Notes on a nanobody against a phosphotransferase-domain protein from Candidatus Rokubacteria

The target is an aminoglycoside phosphotransferase domain-containing protein from Candidatus Rokubacteria bacterium, and the sequence shown may be only one domain of it: MPGFSESVTLGEFIRRAKELGVQLRHSPSLAEGPKGLLRFYYLTRGDDRPFVVLPDLRDDRRLEPATILNWCETLDLPKEDFGL

The binder is a nanobody, a single antibody domain of 117 residues, and this is the parent sequence from which we begin: EVQLVESGGGLVQTGGSLRLSCTASGSISIFNYMGWYRQVPGTQYELVAGINYAGAKLYEDSVKGRFTISRDNAKNTLYLQMNSLKPEDTGMYYCAGVFLTRPLLSWGQGTQVTVSS

Modelled complex:
Amino acid sequence: MPGFSESVTLGEFIRRAKELGVQLRHSPSLAEGPKGLLRFYYLTRGDDRPFVVLPDLRDDRRLEPATILNWCETLDLPKEDFGL
Amino acid sequence: EVQLVESGGGLVQTGGSLRLSCTASGSISIFNYMGWYRQVPGTQYELVAGINYAGAKLYEDSVKGRFTISRDNAKNTLYLQMNSLKPEDTGMYYCAGVFLTRPLLSWGQGTQVTVSS
């Protein structure tokens, strides 16, 4: 959010996205690596729809404006609701 | 199936630099997201840095300003430039990719980074 001195947090993004119909999901249990399962979380509007991989679930993680814009475009969210 | 192979790890002194590479057996354009994760044995994996298909980057707070993630689609390679290394950066580093159209993960075998004091 250029010009506003602070960015939306990950927790705020997820909460508002869910209010607008986006779902928070986790990787299937079948995702495997050499040392066990590496789970990831993602946001999507549903099966076979575009999705956004989350870095973690830290509520207080600040998001860069470019990331927020990209995620809104990917998830078909109104960027104005996310401080852009 | 796309395989990811990490390289570039090693032993380095505090303040030194390393560049990790993650080479895919196919095009990295098939990934929605690629990232570097690290683990000290017996601990959970920690995100280090990630980059998505459109170039949006994310960093763990402890590496911001010191590490740079990048990719070279022509070489099917993801990079992690690690500068100003600290003993706390020691761990096994893994490259992971989430496919563009499916929420499925591919990840490599890892490369060891050891930072001596």
């Amino acid at each position: 959010m250029p010009g506003f001195s602070e960015s939306v947090t990950l927790g705020e993004f997820i909460r508002r996205a869910k209010e607008l119909g986006v779902q928070l999901r986790h990787s299937p249990s079948l995702a495997e690596g050499p040392k066990g399962l590496l789970r990831f979380y993602y946001l999507t509007r549903g099966d076979d729809r575009p999705f956004v991989v989350l870095p973690d679930l830290r509520d207080d993680r600040r998001l860069e404006p470019a990331t927020i814009l990209n995620w809104c475009e990917t998830l078909d969210l109104p960027k104005e609701d996310f401080g852009l | 199936e796309v395989q990811l192979v990490e390289s570039g790890g090693g032993l380095v002194q505090t303040g030194g630099s390393l560049r990790l590479s993650c080479t895919a057996s196919g095009s990295i354009s098939i990934f929605n997201y690629m990232g570097w994760y690290r683990q000290v044995p017996g601990t959970q994996y920690e995100l280090v840095a990630g980059i998505n298909y459109a170039g949006a980057k994310l960093y763990e707070d402890s590496v911001k300003g010191r590490f740079t993630i990048s990719r070279d689609n022509a070489k099917n390679t993801l990079y992690l430039q690690m500068n100003s290394l600290k003993p706390e950066d020691t761990g096994m580093y893994y490259c992971a990719g989430v496919f563009l159209t499916r929420p499925l993960l591919s990840w490599g075998q890892g490369t060891q980074v050891t930072v001596s004091s």

Binder residues are numbered sequentially along the chain, not by an antibody scheme. Nothing here has been made or tested in a laboratory: the structures are models, and every statement about binding is a prediction.

The target's site has three parts. The first is a greasy stretch of loop and strand, with L38, F40, Y42, F51 and V53. The second is a helix face that offers A66, T67, N70 and T74. The third is a loop region around P55, with the positively charged R58 and R61 close by. On the binder, CDR1 and CDR3 cover the greasy stretch: N32 hydrogen-bonds through its side chain to the backbone of F51, Y33 rests on V53, and V98, P103 and L105 sit among the aromatic residues. CDR2 faces the helix, where N52 hydrogen-bonds to N70, Y53 to T74, and A56 touches T67. L58 lies against P55, while the framework residues E60 and D61 form salt bridges to the arginines. W107, also framework, covers target residues E32 to P34 and L38.

We start in CDR2, at the helix, with the substitution Y53S. With Y53S, this binder is predicted to grip the target about the same. In the parent sequence, the tyrosine hydrogen-bonds to T74 on the target; the much shorter serine makes no steady contact with the target at all. The likely reading is that this one hydrogen bond contributes little to the predicted binding. The parent sequence stays as it was.

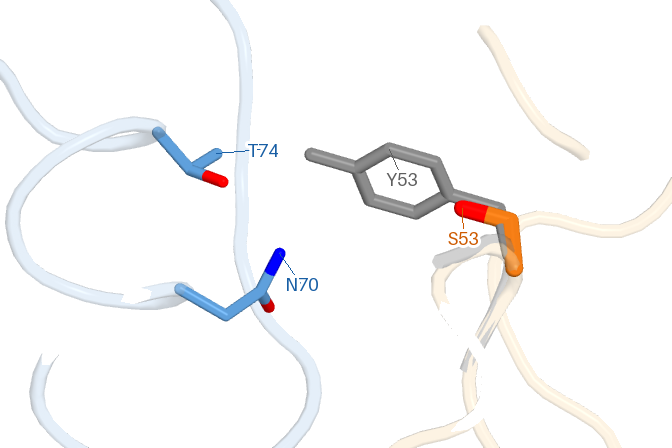
Close-up of Y53S, with the old side chain in gray, the new one in orange, and target residues N70 and T74 in blue. The close-ups each come from a single predicted structure, whose polar contacts are dashed; only those that persist from model to model count as bonds in the text.

The next candidate stays in CDR2 and carries A56L. Judged against the parent sequence, A56L confers improved binding to the target, according to the prediction. Alanine at 56 is a small side chain touching T67 on the target helix. Leucine reaches A66 and N70 instead. A larger nonpolar side chain can bury more surface against the helix, which probably accounts for the gain. A56L is carried forward, so the parent sequence now has L56.

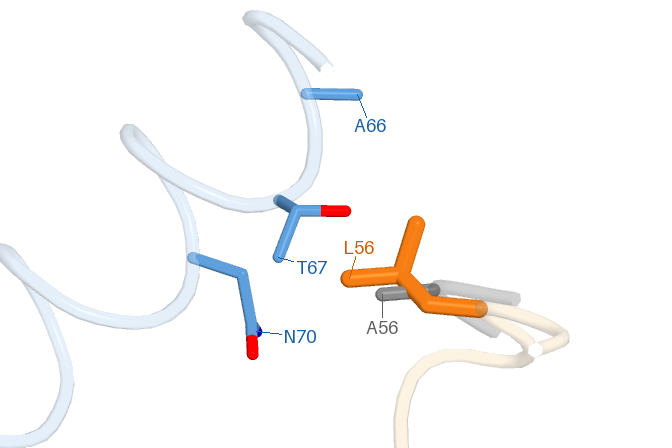
Close-up of A56L beside target residues A66, T67 and N70.

In CDR3 we try L100I. What this substitution does to predicted binding, relative to the parent sequence, is essentially nothing. L100 sits at the edge of the interface, where it only grazes F51 of the target, and isoleucine does the same. The two side chains are equally greasy and nearly equal in size, so a neutral result is unsurprising where there is so little contact to change. L100 is kept.

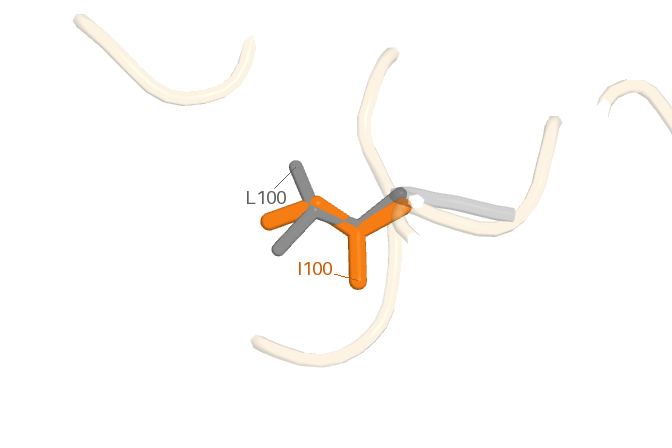
Close-up of L100I, where no target residue is close enough to be drawn.

Also in CDR3, but well inside the interface, comes P103V. What is modeled in this case appears to leave binding to the target unaffected. P103 lies against F40, Y42 and F51, the aromatic part of the site, and V103 touches the same three residues. Both side chains are compact and nonpolar, which is probably why one can stand in for the other. The proline remains in the parent sequence.

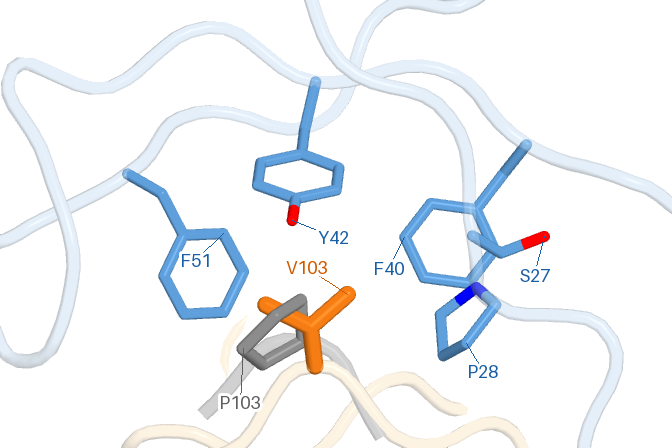
Close-up of P103V among target residues S27, P28, F40, Y42 and F51.

We return to position 100 with a very different side chain, in L100R. Probably, L100R leaves the binder binding the target just as tightly. Leucine has only a marginal contact with F51, and the long, positively charged arginine has no more than that. A position this far out seems to be indifferent to charge as well as to shape. The parent sequence is unchanged.

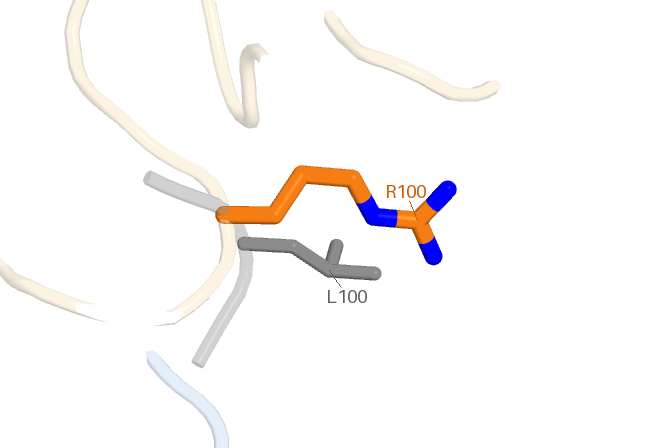
Close-up of L100R, with no target residue close enough to be drawn.

In CDR1, the candidate is Y33S, and predicted binding holds steady versus the parent sequence. Y33 lies over V53 of the target. Serine is far smaller and lacks the aromatic ring, yet in the model it still touches V53. The ring therefore seems to add little here, although the contacts do not say why its loss costs nothing. Y33 stays.

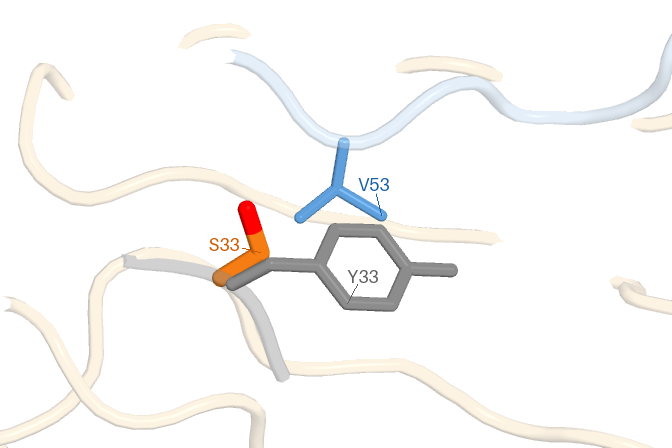
Close-up of Y33S beside target residue V53.

N52H brings us back to CDR2. With N52H, this binder is predicted to grip the target worse. N52 hydrogen-bonds to N70 on the target helix. Histidine gives up that bond and makes another, to the backbone of V53, and the neighboring Y53 loses its hydrogen bond to T74. Since losing Y53's side chain altogether made no predicted difference earlier, the lost bond to N70 is the more likely cause. N52 is retained.

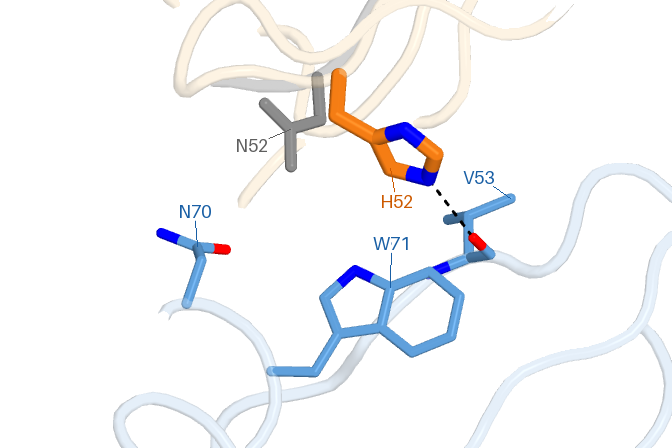
Close-up of N52H, with target residues V53, N70 and W71.

At the same position we now try N52I. Judged against the parent sequence, N52I confers diminished binding to the target, again by prediction. Isoleucine cannot hydrogen-bond through its side chain, so the link to N70 goes, and only slight contacts with V53 and W71 replace it. Nearby, Y53 loses its bond to T74 and L56 its contact with N70. The simplest inference is that a purely greasy side chain does not satisfy the polar N70. The parent sequence keeps N52.

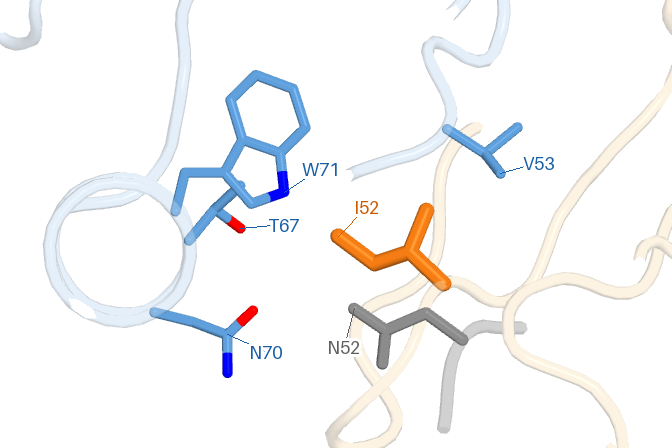
Close-up of N52I, with target residues V53, T67, N70 and W71.

In CDR3, V98W puts a large aromatic side chain in the greasy part of the site. What V98W does to predicted binding, relative to the parent sequence, is reduce it. Valine touches F40, F51 and V53; tryptophan keeps the two phenylalanines but loses V53. Elsewhere, D61 of the binder gains a salt bridge to R61 of the target, which evidently does not make up the difference. Tryptophan is probably too bulky for a space that valine fills well. V98 stays.

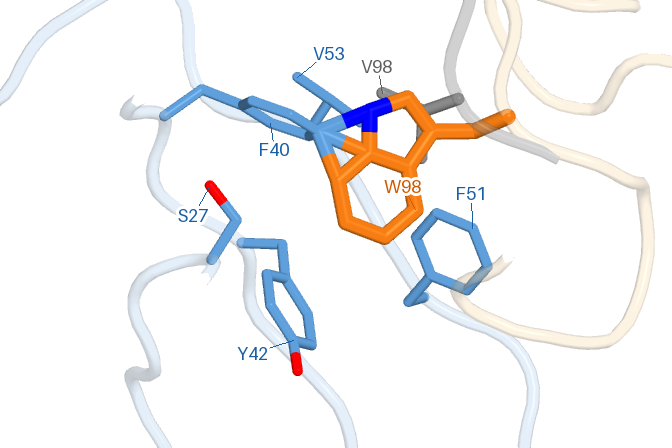
Close-up of V98W among target residues S27, F40, Y42, F51 and V53.

Position 56, now leucine, is changed again, in L56V. What is modeled in this case appears to enhance binding to the target. Leucine touches A66 and N70 on the target helix, whereas valine touches T67 and N70. Across the residues tried here, the prediction favors valine over leucine and leucine over alanine, which suggests that a nonpolar side chain of intermediate size fits best. L56V is carried forward, and the parent sequence now has V56.

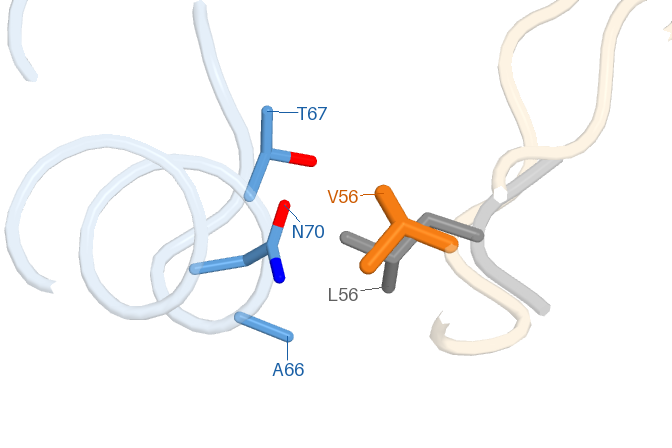
Close-up of L56V beside target residues A66, T67 and N70.

In CDR1, the candidate is N32S. Probably, N32S leaves the binder binding the target less tightly. The asparagine side chain hydrogen-bonds to the backbone of F51 and also lies against that residue. Serine, which is shorter, loses the bond and only skims F51. At a distance, Y53 loses a hydrogen bond to N70. The serine is polar enough but probably too short to keep the contact. N32 remains in the parent sequence.

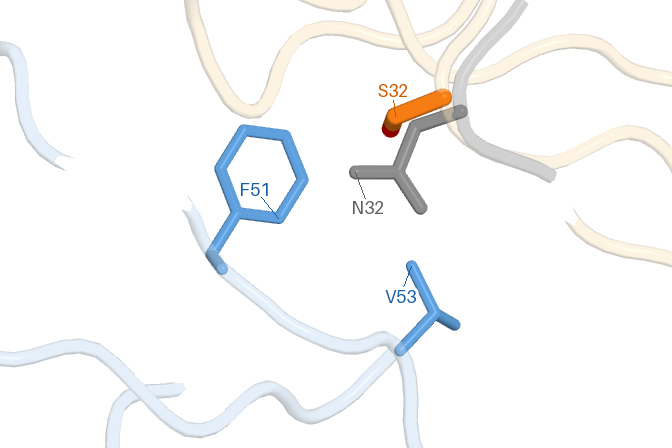
Close-up of N32S, with target residues F51 and V53.

Next to it, Y33K replaces the tyrosine over V53 with a lysine, and predicted binding deteriorates sharply versus the parent sequence. Tyrosine rests on V53, but for the lysine variant the model does not settle on a trustworthy placement, so there are no new contacts to read. Serine was tolerated at this position, so the loss of the ring is not a sufficient explanation. A positive charge next to the nonpolar V53 is the likelier problem. Y33 is kept.

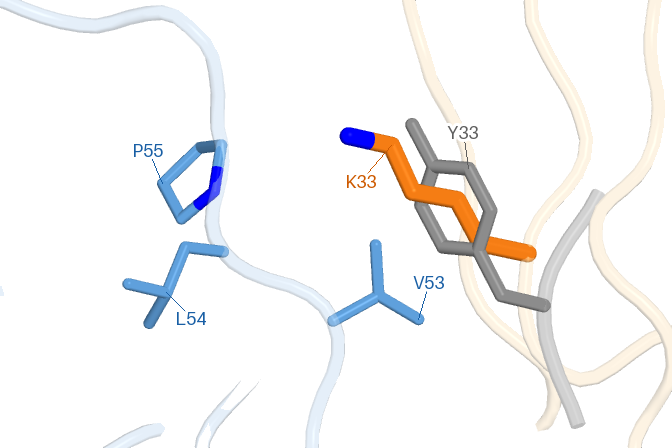
Close-up of Y33K near target residues V53, L54 and P55.

L105K, in CDR3, places the same charged side chain against another greasy patch. With L105K, this binder is predicted to grip the target worse. Leucine lies against L38 and F40; lysine keeps F40 but loses L38. The framework residue Y37 also loses its contact with L38, and Y53 its hydrogen bond to N70. A charged side chain is probably a poor match for two nonpolar neighbors. L105 stays.

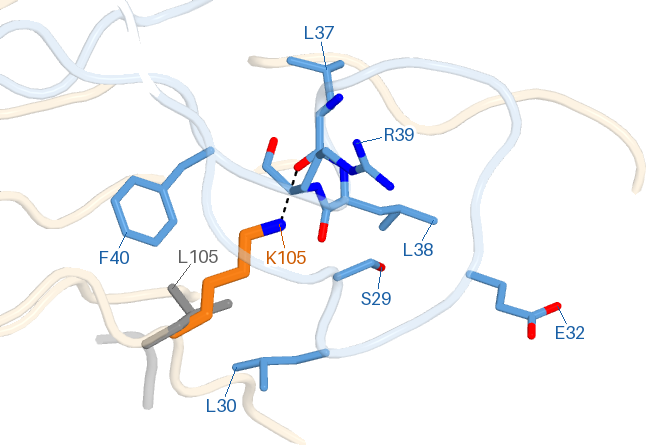
Close-up of L105K, with target residues S29, L30, E32, L37, L38, R39 and F40.

Lysine is also tried at position 52, in N52K. Judged against the parent sequence, N52K confers much diminished binding to the target, by prediction. The asparagine's hydrogen bond to N70 is the contact at stake, and the model gives no reliable placement of the binder once lysine is there. Histidine and isoleucine were also predicted to be worse here, so the site seems to suit asparagine in particular, and the long charged side chain fares worst. N52 remains.

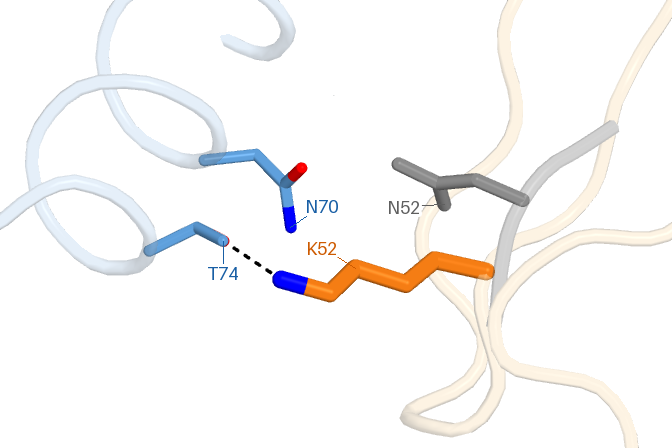
Close-up of N52K near target residues N70 and T74.

Still in CDR2, L58D exchanges a greasy residue for an acidic one. What L58D does to predicted binding, relative to the parent sequence, is improve it. Leucine lies against P55 of the target, and so does aspartate, so the listed contact is the same. The negative charge may be favored by the nearby arginines R58 and R61, though the model shows no salt bridge from D58 itself. L58D is carried forward, and the parent sequence now has V56 and D58.

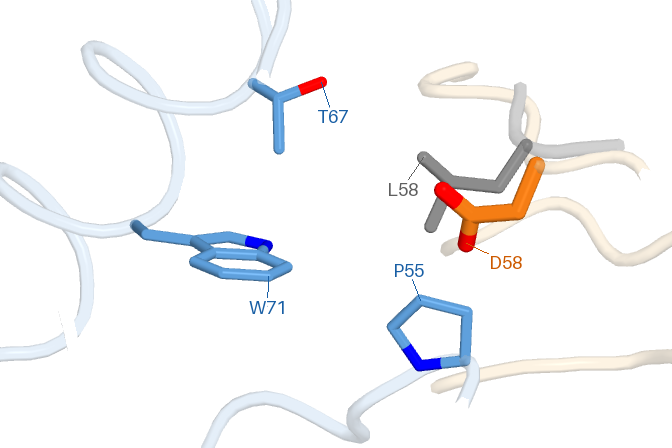
Close-up of L58D beside target residues P55, T67 and W71.

With both of those in place, L100R is tried again. What is modeled in this case appears to leave binding to the target unaffected, just as on the earlier parent sequence. R100 still only grazes F51. Elsewhere, the framework residue Y45 gains contact with P34 and loses its hydrogen bond to the backbone of K35, with no predicted net effect. L100 stays.

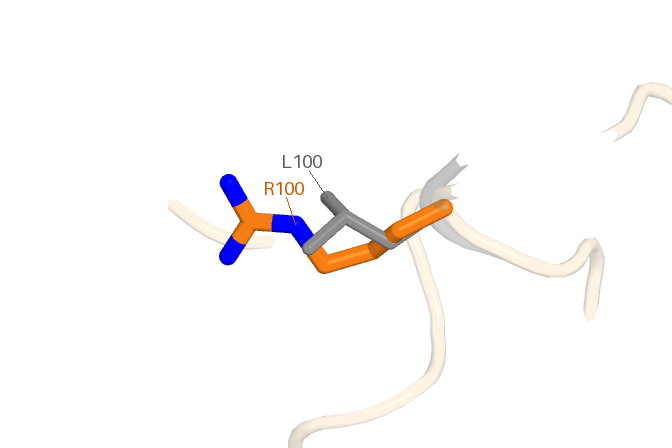
Close-up of L100R on the later parent sequence, with no target residue close enough to be drawn.

The best design is therefore the starting nanobody with two positions changed, A56V (reached by way of leucine) + L58D: EVQLVESGGGLVQTGGSLRLSCTASGSISIFNYMGWYRQVPGTQYELVAGINYAGVKDYEDSVKGRFTISRDNAKNTLYLQMNSLKPEDTGMYYCAGVFLTRPLLSWGQGTQVTVSS

It is predicted to bind far better than the starting design, though the modeled interface is only moderately confident.

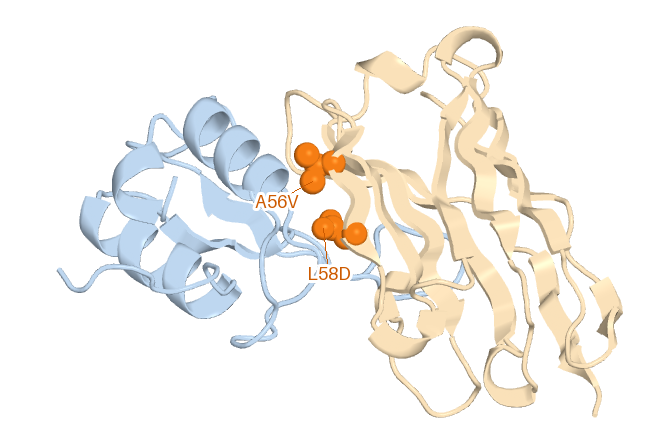
The whole final complex, with the target in pale blue, the binder in pale orange, and the side chains that differ from the start as orange spheres.

What does this target want from a binder? Against the helix, the predictions favor asparagine at 52, which bonds to N70, and a mid-sized nonpolar residue at 56, with valine ahead of leucine and alanine. Against the backbone of F51, they favor asparagine at 32 over the shorter serine. Against the greasy stretch, they favor compact nonpolar side chains: valine rather than tryptophan at 98, leucine rather than lysine at 105, and either proline or valine at 103. Near P55 and the arginines, they favor aspartate over leucine at 58, with charge as the probable but unproven reason. Position 33 accepts tyrosine or serine, position 53 tolerated serine in the one test made there, and position 100 seems free to vary. The clearest thing to avoid is lysine at 33, 52 or 105, where it is predicted to weaken binding each time.